# Shaping a minibinder against a hydrogenase maturation protease

The starting design is a 92-residue minibinder that lays one strand along a sheet edge of its target, a hydrogenase maturation protease from Desulfovibrionaceae. All structures and binding effects here are computed, with nothing measured at the bench.

Target sequence: MKKVLVLGVGNIICKDEGLGVHAVKELMNEYDFPNNVELMDGGTLGVSLMGKLTDCDLLIVVDAVLGGHEPGSVYHLINNDLRKSKAFRDSMHQTDLVDTLLLCELAGKRPECIVIGMEPYNWQDLGSELSPKIKERLPLLKQMIIEELNTQKIKVVKR

Starting design: MTEEELLKKYPKAGKEYFKAKREFLEENKDNPDAPEYMVLLVFDANDPDKPPPASLVRDLAPFFPDGGVLELVLIPDPETGKEYVIIRYNLN

In the binder's second strand, Leu70, Leu72 and Leu74 form backbone hydrogen bonds with target Ile78, His76 and Val74, respectively. The binder's third helix rests against target His76, Ile78, Glu147, Glu148 and Thr151, while binder Glu83 forms a salt bridge with target Arg137. Each step mutates the working design, meaning the best binder so far, and is compared with it.

## The pairing strand

P76K is predicted to bind more weakly than the starting design. Binder Pro76 closes the strand against target Glu70, Ser73 and Arg137, whereas the lysine variant cannot be placed reliably. A compact, rigid ring probably suits this spot better than a flexible positive chain beside an arginine.

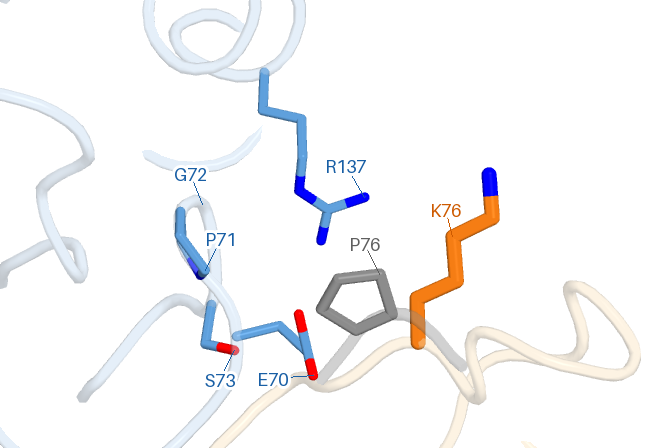
P76K, with the old side chain in gray, the new in orange, and target residues including Glu70, Ser73 and Arg137 in blue. Here and below, any dashes link polar atoms that lie close in one sampled model; the text counts only contacts that most of the models share.

L70F/E83D leaves predicted binding about the same and is not kept. Binder Phe70 retains the backbone bond to target Ile78, and the shorter Asp83 still reaches target Arg137. Both mutations preserve the chemical character of their positions.

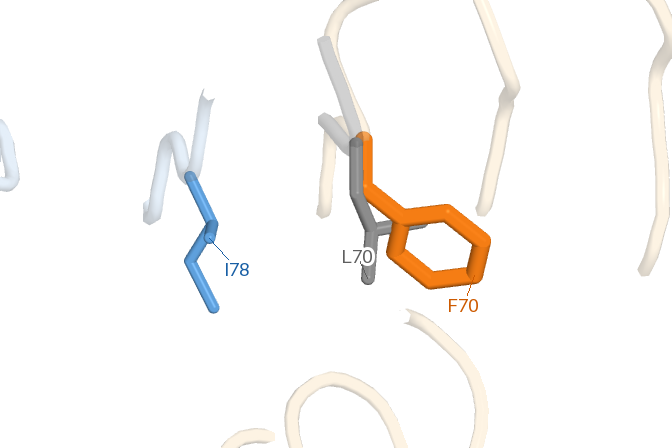
L70F beside target Ile78.

L70V comes out behind in the prediction. The leucine pairs with target Ile78, but with valine the binding arrangement becomes uncertain. Since phenylalanine appears tolerated, valine may be too short, or branch too near the backbone.

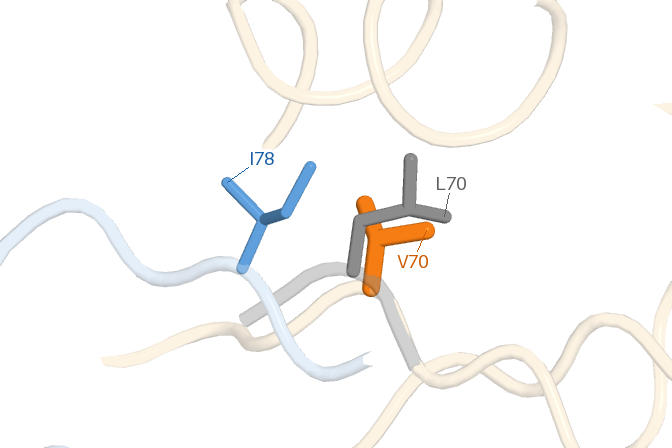
L70V beside target Ile78.

V73W/N92Q is computed to be strongly unfavorable. Binder Val73 lies against target His69 and Tyr75, and the terminal Asn92 only grazes target Ser85. The variant has no dependable placement. Crowding by tryptophan is plausible, although this step cannot separate the mutations.

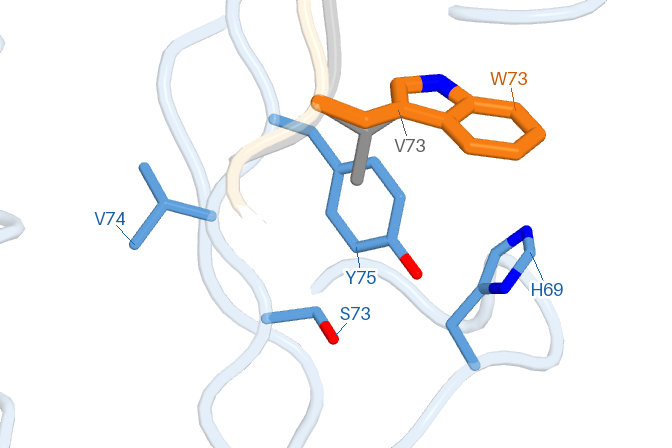
V73W near target His69, Ser73, Val74 and Tyr75.

## The helix and the strand beside it

A61L is predicted to bind more tightly and becomes the working design. Both side chains reach from the third helix to target Ile78, but leucine probably covers more of that nonpolar surface. Binder Arg58 also loses its packing against target Glu148 and Thr151, along with a potentially repulsive approach to target Lys2.

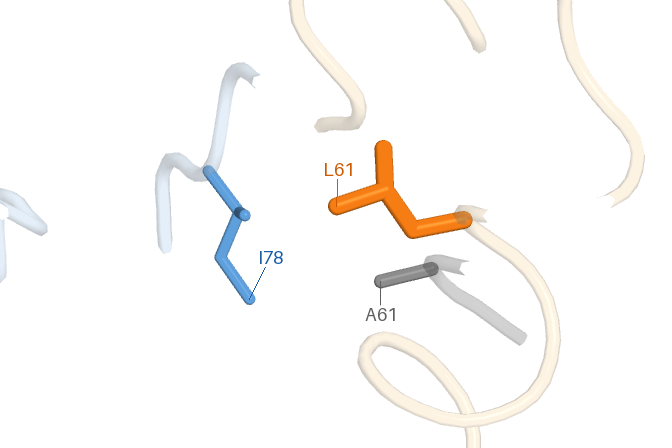
A61L beside target Ile78.

L72P is predicted to destabilize the complex severely. Binder Leu72 bonds to the backbone of target His76 in the middle of the pairing strand, and no convincing complex emerges with proline there. Proline lacks an amide hydrogen and restricts the backbone, so it likely breaks the pairing.

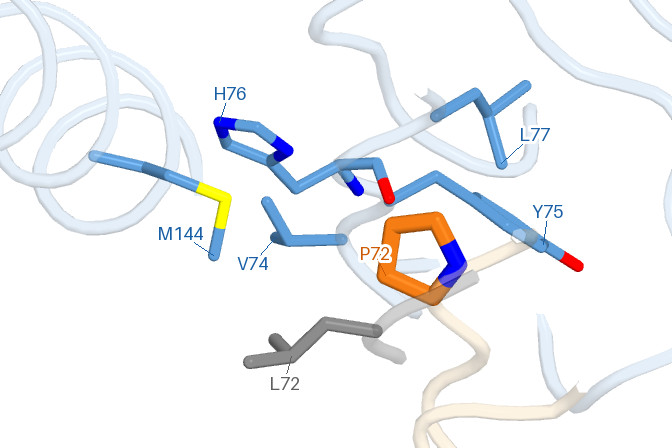
L72P laid onto the earlier design's pose, near target Val74, His76 and Met144.

R58H comes out ahead in the prediction and is carried forward. The arginine on the helix forms salt bridges with target Glu112 and Glu148. Histidine instead hydrogen bonds to Glu148 and nestles against it and target Thr151, while binder Ala54 gains a backbone hydrogen bond to target Glu147. Close fit seems to matter more here than charge pairing.

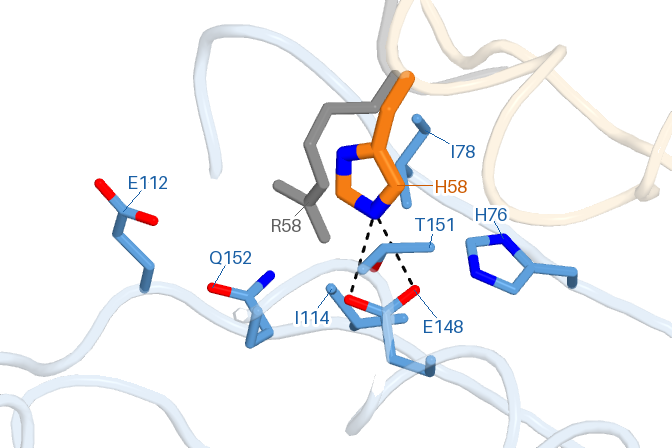
R58H among target residues including Glu112, Glu148 and Thr151.

A54K/P76R is far inferior by the score. It replaces binder Ala54, which contacts target Glu147, and the proline next to target Arg137, leaving the binder's position unresolved. Two long, charged side chains may be hard to accommodate. The result echoes P76K, but neither mutation is isolated.

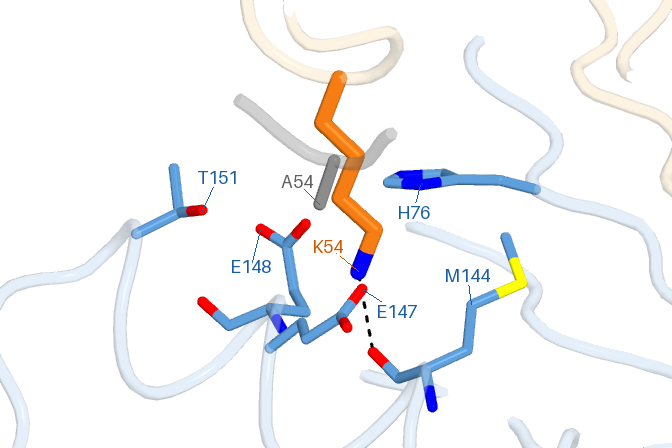
A54K near target His76, Met144, Glu147 and Glu148.

H58R/G68Q is predicted to bind much more weakly. The restored arginine loses histidine's bond to target Glu148 and merely brushes target Thr151. In the binder loop, Gln68 makes little contact, much like the glycine it replaces, and the neighboring strand contacts shift. The loss exceeds the earlier gain from R58H, suggesting that removing the flexible glycine also costs something.

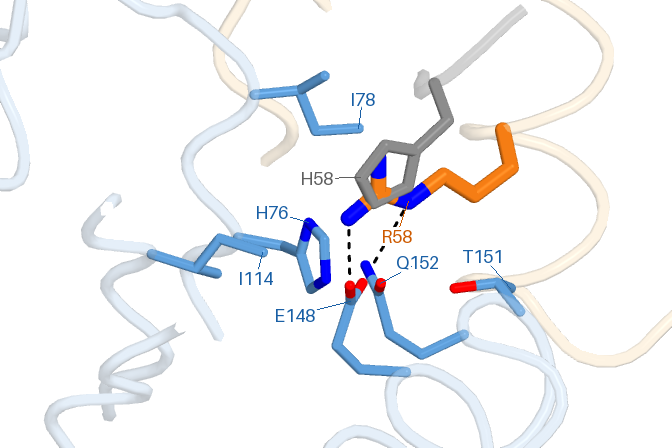
H58R near target Glu148, Thr151 and Gln152.

## The loops, the tail and the sheet edge

D66Q/V69H is computed to be unfavorable. Binder position 66 stays at the fringe of target Asn80. At the start of the strand, Val69 touches target Asn79 and Ala87, while histidine keeps only Asn79. That lost nonpolar contact may contribute, though the loop mutation could too.

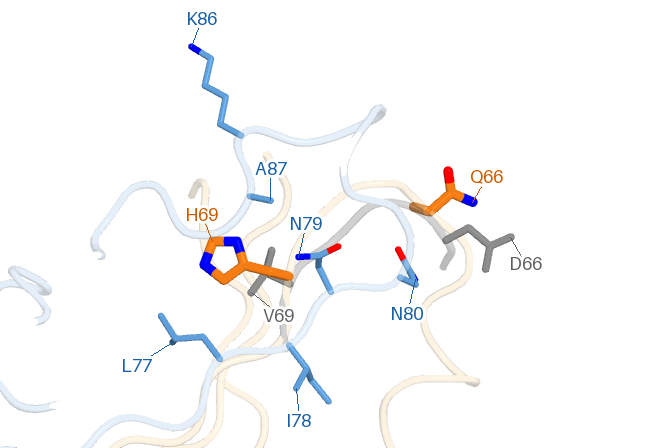
V69H and D66Q near target Asn79, Asn80 and Ala87.

P53N/N92Q comes out about level in the prediction, so the working design stands. Binder position 53, on the helix, keeps its contact with target Met144, the tail loosens from target Lys86, and binder Ala54 loses its bond to target Glu147. This apparent tolerance of N92Q points to V73W as the likelier cause of the earlier large loss.

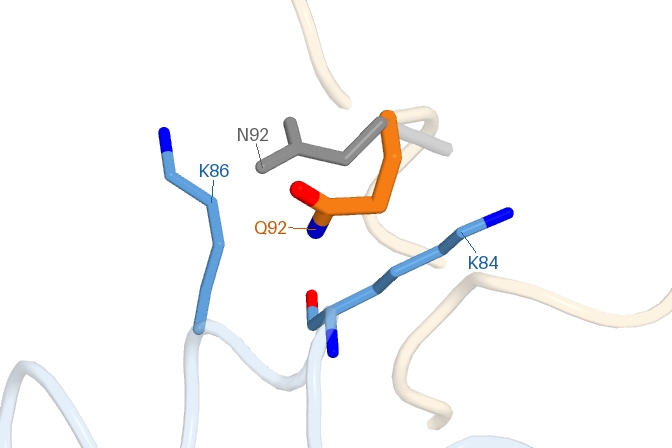
N92Q near target Lys84 and Lys86.

E71F/L74E is predicted to destabilize the complex. Binder Phe71 adds contact with target Tyr75 and removes a negative charge near target Asp90. Binder Glu74 keeps the backbone pairing but touches target Met144 instead of Leu140. Placing a carboxylate among these nonpolar residues may outweigh any benefit from the phenylalanine.

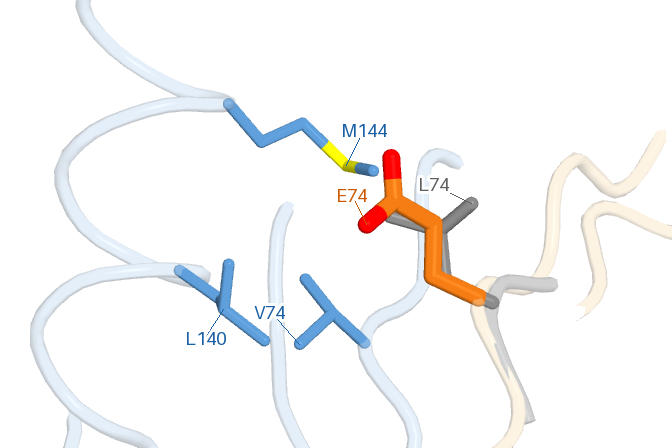
L74E near target Val74, Leu140 and Met144.

## The helix face and the rim around target Ala87

H58I falls far behind in the prediction. Histidine hydrogen bonds to target Glu148, whereas the isoleucine variant finds no well-defined position on the target. A branched hydrocarbon cannot supply that bond and probably suits the acidic surroundings poorly.

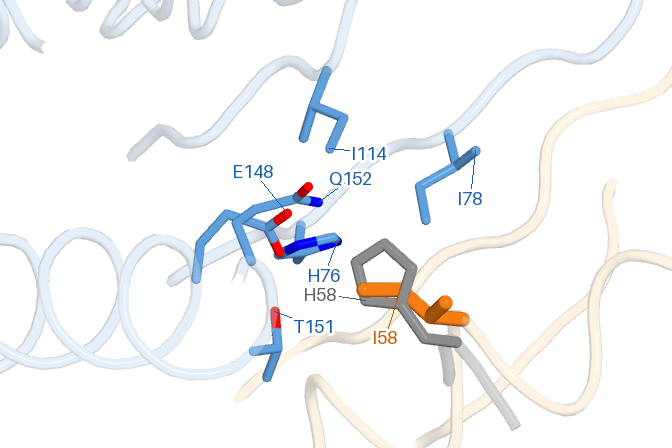
H58I near target Ile78, Glu148 and Thr151.

N92W is inferior by the score. At the binder's tail, tryptophan keeps asparagine's contact with target Lys86 and adds target Arg89. The contacts do not explain the loss.

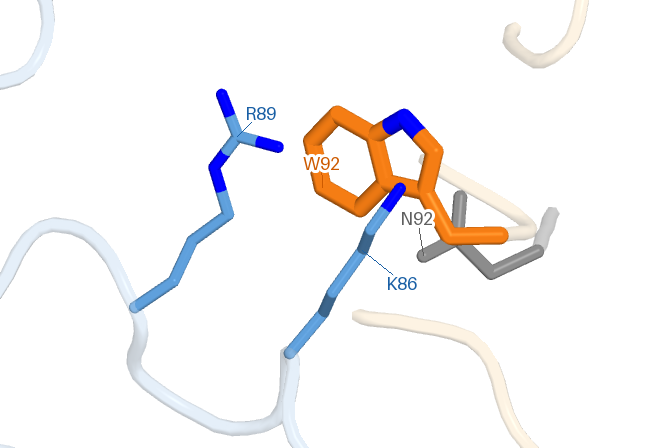
N92W beside target Lys86 and Arg89.

A54V/F64L is predicted to stabilize the complex, and both mutations are kept. Binder Val54 gives up the backbone bond to target Glu147 but extends its packing to target His76, Glu148 and Thr151. Binder Leu72 also gains contact with target Met144. Loop position 64 only skims target Asn80 before and after, so fuller packing under the helix is a plausible explanation, though neither mutation is tested alone.

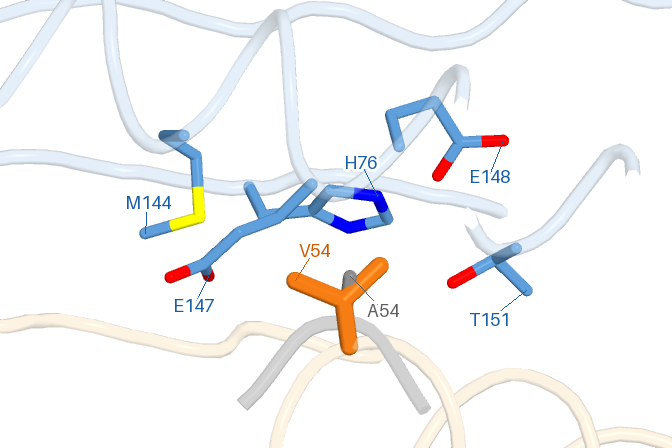
A54V among target His76, Met144, Glu147, Glu148 and Thr151.

Y17F/V69L is computed to be favorable and joins the working design. Binder Leu69 keeps valine's contacts with target Leu77 and Ala87 and also reaches target Phe88. Binder Asn90 now touches target Ala87 and Asn92 pairs with the backbone of target Lys86, although loop bonds to target Asn80 disappear. Position 17, in the binder's second helix, has no consistent target contact with either side chain. Leucine's longer reach may explain the gain, but an indirect effect of Phe17 remains possible.

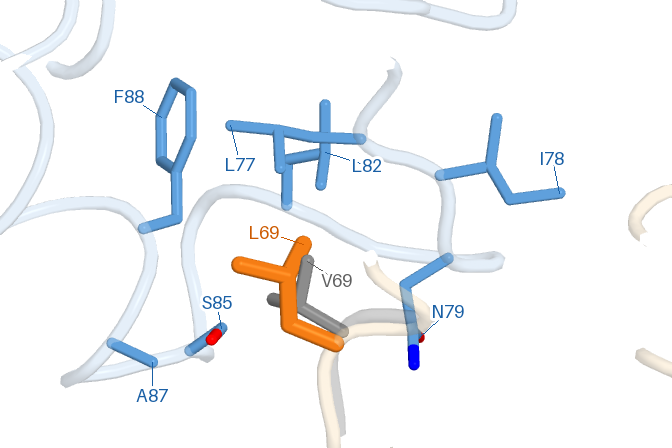
V69L among target residues including Leu77, Ala87 and Phe88.

H58A is predicted to bind more weakly and is set aside. Alanine loses both the hydrogen bond to target Glu148 and the packing against it and Thr151. Together with the arginine and isoleucine results, this suggests that the site prefers a compact side chain able to hydrogen bond.

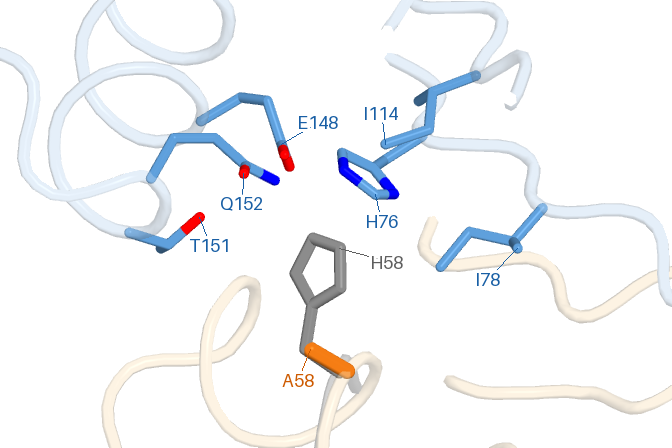
H58A near target Ile78, Glu148 and Thr151.

## The interface as a whole

The best design carries Y17F/A54V/R58H/A61L/F64L/V69L. It is predicted to bind far more tightly than the starting design, and its interface is modelled with confidence.

Final sequence: MTEEELLKKYPKAGKEFFKAKREFLEENKDNPDAPEYMVLLVFDANDPDKPPPVSLVHDLLPFLPDGGLLELVLIPDPETGKEYVIIRYNLN

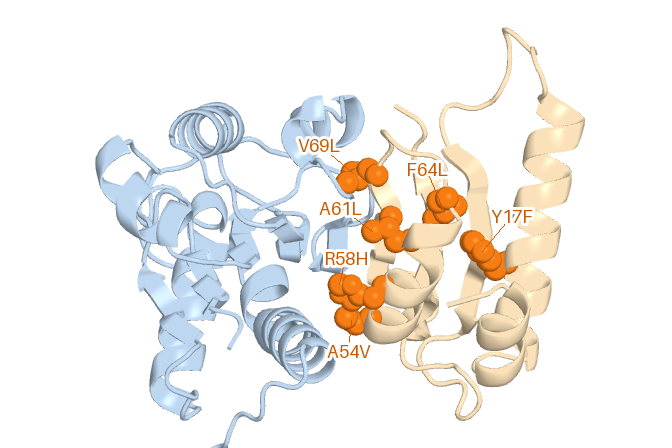
The final complex, with the target in pale blue, the binder in pale orange, and side chains that differ from the start as orange spheres.

The predictions favor a binder whose positions 70, 72 and 74 pair with the backbone of target Ile78, His76 and Val74. Leucine serves at all three, and phenylalanine appears acceptable at 70. Along that strand, the favored design has Leu69 reaching toward target Phe88, a modest valine at 73 and proline at 76, while an acid at binder position 83 faces target Arg137.

On the binder's helix, the clearest preferences are histidine at 58, bonding to target Glu148, and leucine at 61, covering target Ile78. Valine at 54 also appears useful, although its support, like that for Leu69, comes from a paired change.

The predictions disfavor proline at binder position 72, valine at 70, lysine at 76, tryptophan at 92, and arginine, isoleucine or alanine in place of His58. With less certainty, the paired steps also argue against great bulk at 73, negative charge at 74, histidine at 69 and replacing Gly68.